Redesigning a minibinder against a heavy metal transport/detoxification protein

The target was a heavy metal transport/detoxification protein from Bacillota.

Target sequence: MLKKLSIEGMTCNHCVKRVENGLSELPGVKSVKVNLGSKSALVETEGEFDIQLLFNAVDEAGYDLTNVEVL

Starting binder: SATRRRFERIVRRNAILLQVATRETVDSTRRAILEAIEEVERAPVSEEDREAKREAIEKLKRLLREIDEKRRRLQ

The predicted pose of the binder on its target:
């Protein structure tokens, strides 16, 4: 299952690493690809996945998750 | 204000949770909306943020109604 996250506040490559690390450690996440230019992340999840975990991880990284699109 | 932005983030998060809710997650989404209402109601606010608080509670109560409608459709 693939989800596209829109993330505000990411302005540098250090921001990308923080977001990637936070999302990658969540249970049920198979892969994470963050794109700084588009201010987005593609997250591959498996099984039933609690989207609240995505909000919490992005908030803890210091940024704002403004949209989730299930692809 | 920081308080207004916090309330707006709470509303936006729960609106997204409602939008993506499935048969398996609709009950936990409803609980999240109820908890959000309580969180906003408990928040101490200055005079300048009273309207923002009222607006957020109104929006969250609307989401509660919408998740109840969605739950009926998913059954």
């Amino acid at each position: 299952m693939l989800k596209k996250l829109s993330i505000e506040g990411m302005t540098c490559n250090h921001c990308v690493k923080r977001v990637e690390n936070g999302l990658s450690e969540l249970p049920g996440v198979k892969s994470v690809k963050v794109n700084l230019g588009s201010k987005s992340a593609l997250v591959e999840t498996e099984g039933e996945f609690d989207i609240q975990l995505l909000f919490n991880a992005v908030d803890e990284a210091g940024y704002d998750l403004t949209n989730v699109e299930v692809l | 204000s920081a308080t207004r932005r916090r309330f707006e983030r709470i509303v936006r998060r729960n609106a997204i949770l409602l939008q993506v809710a499935t048969r398996e997650t609709v009950d936990s989404t409803r609980r999240a909306i109820l908890e959000a209402i309580e969180e906003v109601e408990r928040a101490p606010v200055s005079e300048e943020d009273r309207e923002a608080k009222r607006e957020a509670i109104e929006k969250l109560k609307r989401l509660l109604r919408e998740i109840d409608e969605k739950r009926r459709r998913l059954q």

All structures and binding outcomes described here were predicted by computation, and none was measured in an experiment.

1. The first round made the change Q19→R in helix 1 of the binder, whose starting form had no reliable placement on the target and thus no assignable contacts. Predicted binding was stronger, and the variant became the parent, the best design so far. R19 hydrogen-bonded to target N67 and the backbone of target V68, suggesting that arginine's long reach and hydrogen-bond donors anchored the helix to this strand.

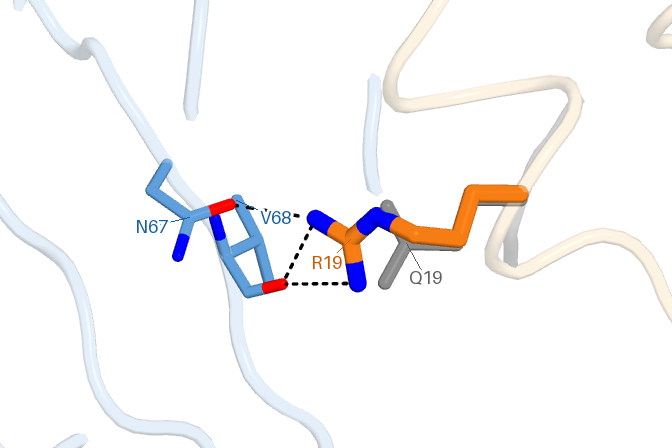
Q19→R, with the old side chain in gray, the new one in orange, and target N67 and V68 in blue. These views use one predicted model apiece and draw its polar contacts as dashes; a bond that most other predictions lack is treated as absent in the text.

2. I16→R + V20→L altered helix 1, where I16 lay against target F55, N67 and V68, and V20 against target I51 and V70. Predicted binding was much weaker, and the parent stayed. The variant could not be placed reliably. Burying a charge beside F55 was a plausible cause, although the changes were not separated.

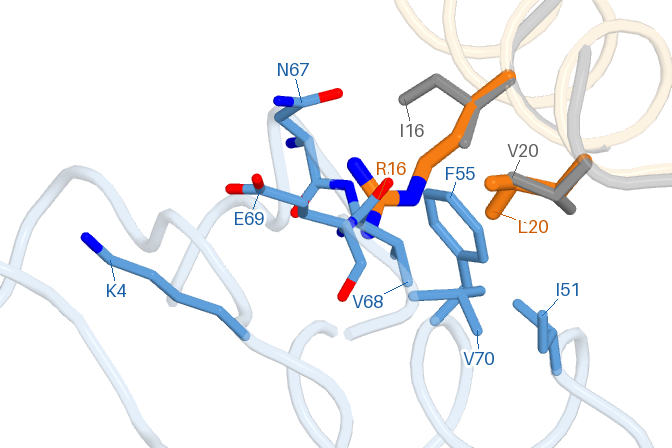
I16→R + V20→L laid onto the parent's pose, near target I51, F55, V68 and V70.

3. E24→Y + T25→S replaced a loop residue and its neighbor in helix 2, both of which only grazed target E48. The pair was expected to help and was carried forward. Y24 rested against E48, while S25 made no lasting target contact. Added packing or relief of charge repulsion may have contributed, but neither change could be credited alone.

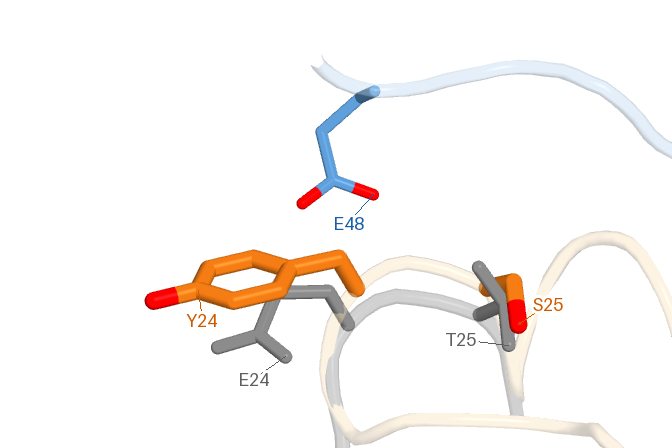
E24→Y + T25→S beside target E48.

4. In L17→F + T22→I, the helix 1 leucine had nestled against target I51, Q52 and F55, while the loop threonine had no regular target partner. The pair was predicted to be very harmful and was dropped. No dependable binding mode emerged. Either change could have been responsible.

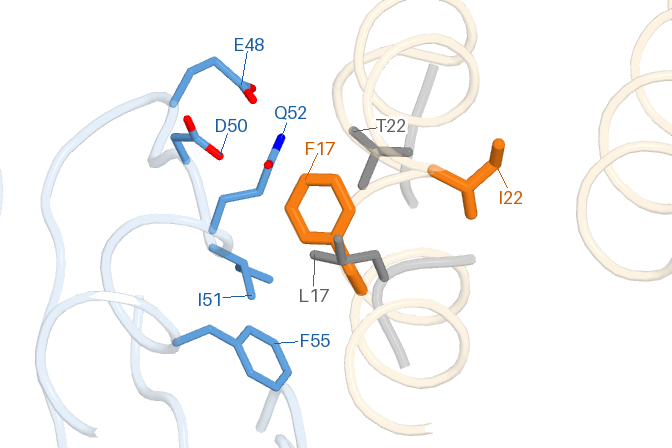
L17→F + T22→I laid onto the parent's pose, near target E48, I51, Q52 and F55.

5. L17→Q + T22→H revisited the leucine facing the target helix and the noncontacting threonine. Predicted binding was reduced, so the parent stood. Q17 touched target I51 and hydrogen-bonded to Q52 but no longer met F55. Binder R9 gained a salt bridge to target D64, and binder R13 traded its hydrogen bond to target N56 for salt bridges to D59 and D64. These polar gains perhaps failed to repay lost hydrophobic packing or an altered loop.

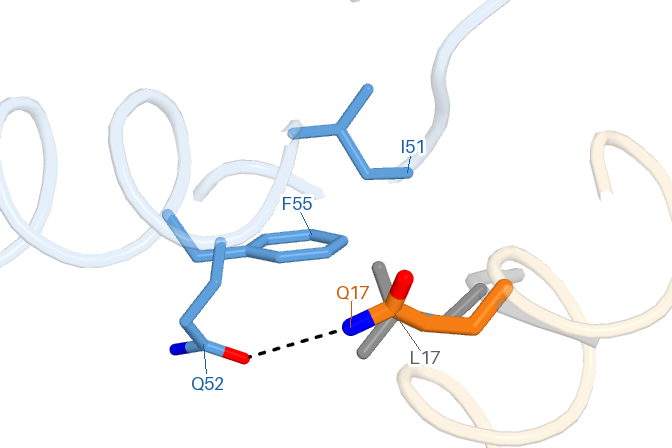
L17→Q beside target I51, Q52 and F55.

6. T22→I was next made alone, at the loop position lacking a steady target partner. It was predicted to impair binding severely and was discarded. The binder lost its defined placement, so this change could by itself have accounted for round 4. Target contacts did not explain the result.

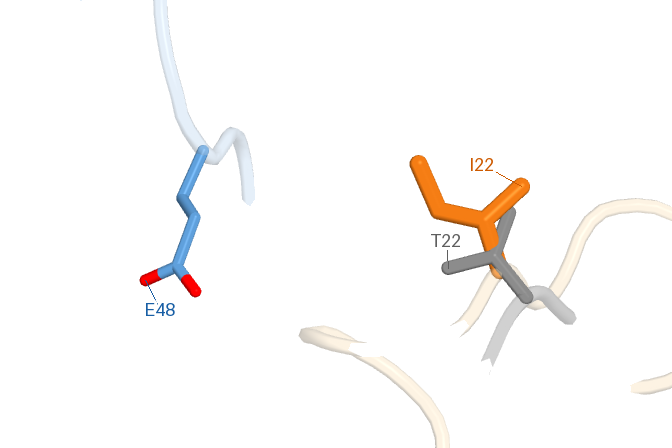
T22→I near target E48.

7. R12→L + I16→L changed helix 1, where R12 formed a salt bridge with target D64 and leaned on T66, and I16 sat against target F55, N67 and V68. The pair was expected to hurt greatly and was not kept. No trustworthy pose remained, possibly because the salt bridge was removed or because leucine's different branching fitted poorly at position 16.

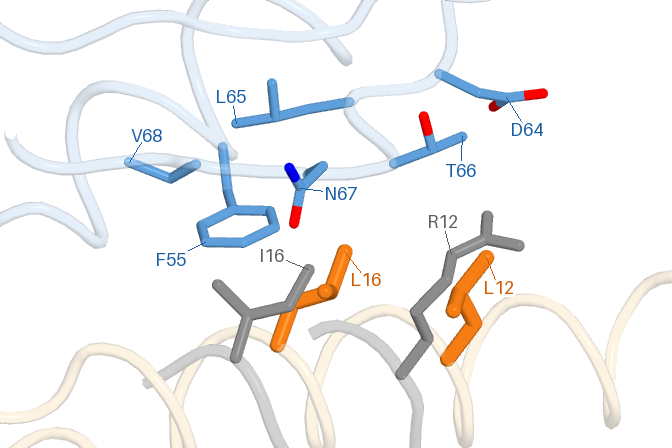
R12→L + I16→L near target F55, D64, T66 and V68.

8. Y24→E + S28→R reverted the loop tyrosine resting on target E48 and replaced a helix 2 serine that brushed target Q52. Predicted binding was improved, giving a new parent. R28 lay against target D50 and formed a salt bridge with it, while E24 touched E48 despite their like charges. The new attraction probably outweighed that repulsion, although neither change was isolated.

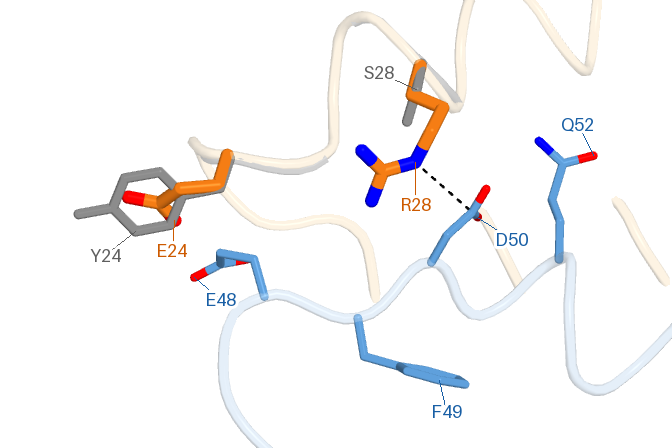
Y24→E + S28→R near target E48, D50 and Q52.

9. R13→T + I16→V + R19→K shortened three side chains in helix 1. R13 had touched target F55 and hydrogen-bonded to N56, I16 had contacted target F55 and V68, and R19 had bonded to target N67 and V68. Predicted binding was far weaker, and the parent was retained. The variant found no clear position, perhaps because the shorter side chains could not reach their partners.

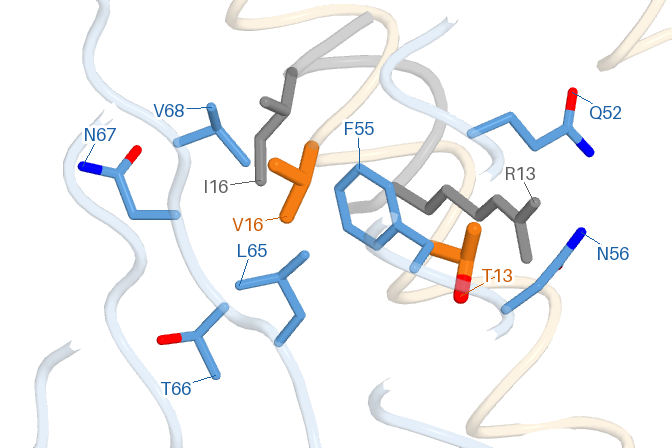
R13→T + I16→V near target F55, N56 and V68.

10. L17→S + R19→Y replaced the leucine on target I51, Q52 and F55 and the arginine bonded to target N67 and V68. This combination was predicted to be highly harmful and was set aside. Its placement was uncertain. Serine presumably offered too little nonpolar surface, and tyrosine may not have reproduced arginine's hydrogen bonds.

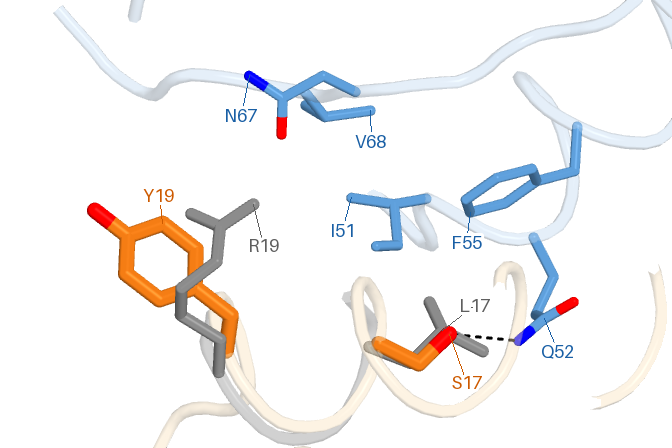
L17→S + R19→Y near target I51, Q52, F55, N67 and V68.

11. R19→A, made alone, put a methyl group in place of the side chain bonded to target N67 and the V68 backbone. Predicted binding was sharply reduced, and arginine stayed. A19 made no persistent target contact, supporting the inference that those hydrogen bonds anchored the binder.

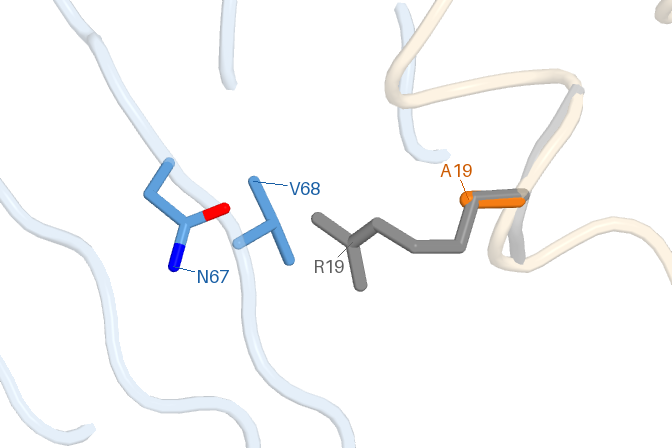
R19→A beside target N67 and V68.

12. E8→R + V20→L + L63→A followed. V20 had contacted target I51 and V70, whereas E8 in helix 1 and L63 in helix 3 had no stable target partners. The set was predicted to improve binding and became the parent. L20 settled against target V68, while R8 and A63 stayed out of steady contact. A better fit at position 20 or a more positive charge facing an acidic site may have helped. The result also pointed to I16→R as the likelier problem in round 2.

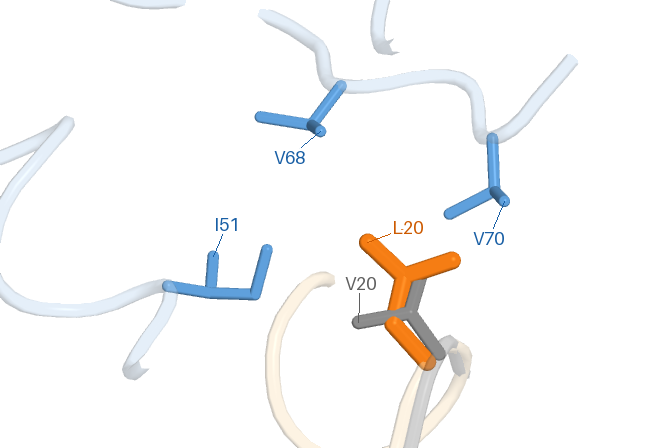
V20→L beside target I51, V68 and V70.

13. R12→F + R13→V + L17→E altered the binder's partners for target D64 and T66, for F55 and N56, and for I51, Q52 and F55, respectively. Predicted binding was much weaker, and the set was rejected. The binder shifted, placing F12 on target F55, L65, T66 and N67, V13 on target Q52, and E17 on target I51 near the like-charged D50. Binder R5 and R9 gained contacts with target D59 and Q52, respectively, but binder I16, L20 and E24 lost their packing against F55, V68 and E48. Charge repulsion and the loss of the original polar links probably favored a poorer arrangement.

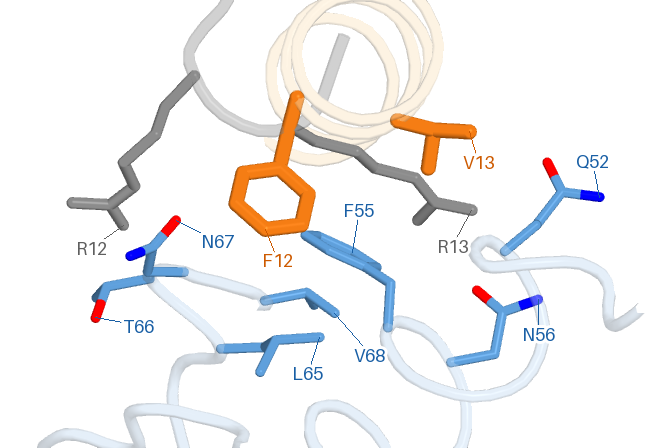
R12→F + R13→V near target Q52, F55, N56 and T66.

14. R19→F + L20→Y put aromatic rings in place of the arginine bonded to target N67 and V68 and the leucine resting on V68. The pair was expected to hurt badly and was abandoned. Y20 touched target I51, V68 and V70 and hydrogen-bonded to the backbones of V68 and V70, but F19 had no lasting partner. Binder R13 also lost its bond to target N56, and binder R28 lost a salt bridge to target E48 present in the parent. Tyrosine's gains apparently could not offset these losses.

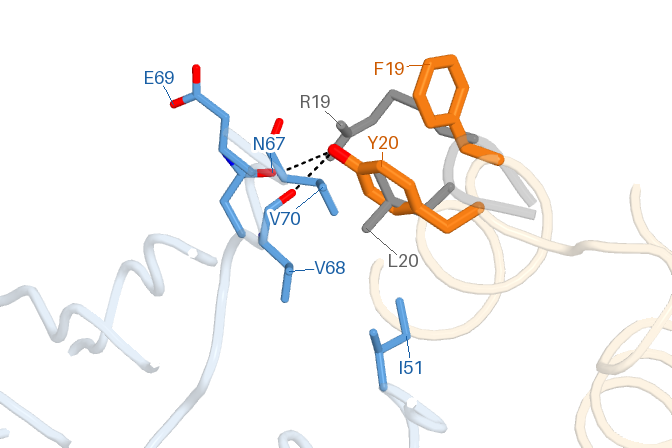
R19→F + L20→Y near target I51, N67, V68 and V70.

15. I16→L + R19→F replaced the isoleucine against target F55 and V68 and the arginine bonded to the target strand. Predicted binding was greatly reduced, leaving the parent in place. No convincing pose was found. Losing arginine's hydrogen bonds may have sufficed, so leucine's role remained unresolved.

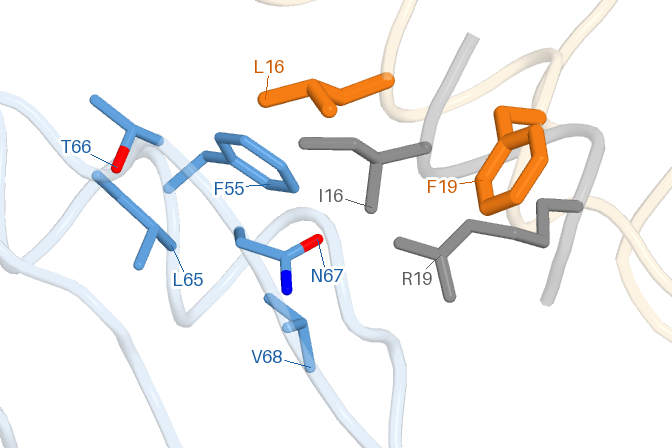
I16→L + R19→F near target F55, N67 and V68.

16. I16→D changed only the residue lying against target F55 and V68. It was predicted to impair binding strongly and was not adopted. The binder had no well-defined placement, probably because a short, charged side chain gave up hydrophobic packing and was costly to bury.

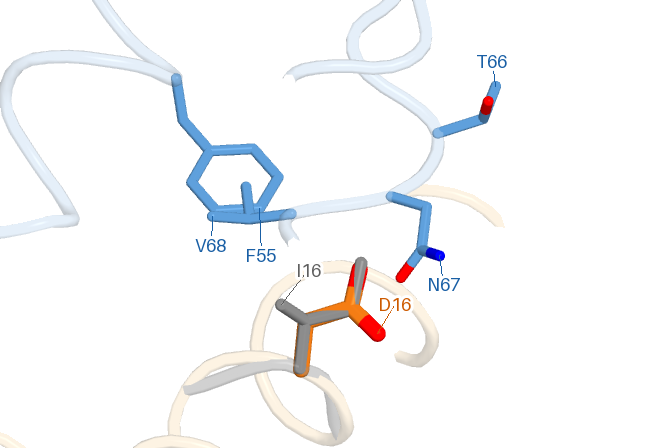
I16→D laid onto the parent's pose, near target F55, T66, N67 and V68.

17. L20→H + R62→I replaced the leucine on target V68 and a helix 3 arginine without sustained target contact. Predicted binding was far weaker, and neither change was kept. H20 touched target I51 and V68 and hydrogen-bonded to the V68 backbone. However, binder R13 lost its bond to target N56, and binder R28 lost its salt bridge to target E48 and its packing against D50. As in round 14, a polar ring at position 20 may have disturbed distant contacts, though R62→I could also have contributed.

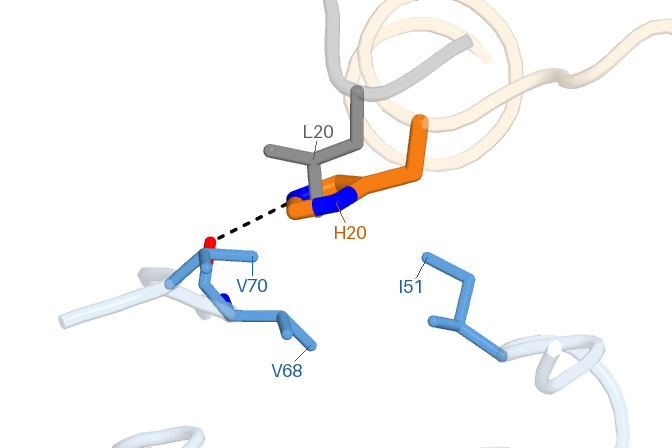
L20→H beside target I51, V68 and V70.

18. K61→R exchanged a helix 3 lysine that had no consistent target partner. Predicted binding was essentially unchanged, and the parent was kept. R61 likewise made no steady contact, so preserving the charge away from the interface probably mattered little.

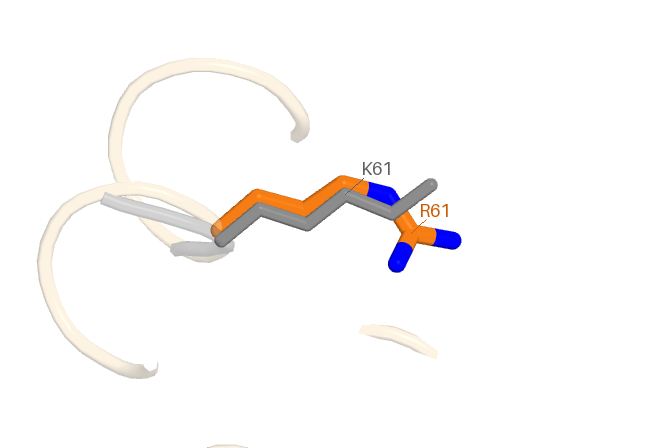
K61→R, with no target residue close enough to be drawn.

The best design came from round 12, and its predicted binding was far stronger than that of the start, with a confidently modelled interface. It carried E8→R + Q19→R + V20→L + T25→S + S28→R + L63→A.

Final binder: SATRRRFRRIVRRNAILLRLATRESVDRTRRAILEAIEEVERAPVSEEDREAKREAIEKLKRALREIDEKRRRLQ

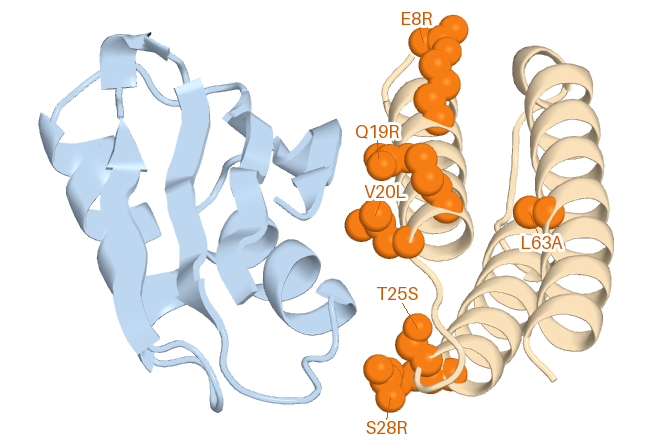
The final complex, with the target in pale blue, the binder in pale orange, and side chains that differ from the start as orange spheres.

Against this target, the predictions favored a binder helix with an aliphatic center: I16 against target F55 and V68, L17 against target I51, Q52 and F55, and L20 against target V68. Around that center they favored arginines. R19, bonded to target N67 and the V68 backbone, had the clearest individual support. Binder R9 and R12 met target D64, binder R13 met target F55 and N56, and binder R28 reached from helix 2 to the acidic target loop at E48 and D50.

The predictions disfavored aspartate at binder position 16, alanine at 19 and isoleucine at 22, even though the original residue at 22 had no steady target contact. Combined changes argued less directly against other replacements at 16 and 19, polar residues at 17, polar rings at 20, and removal of R12 or R13. Variants that gained new contacts while giving up the established arginine bonds had weaker predicted binding.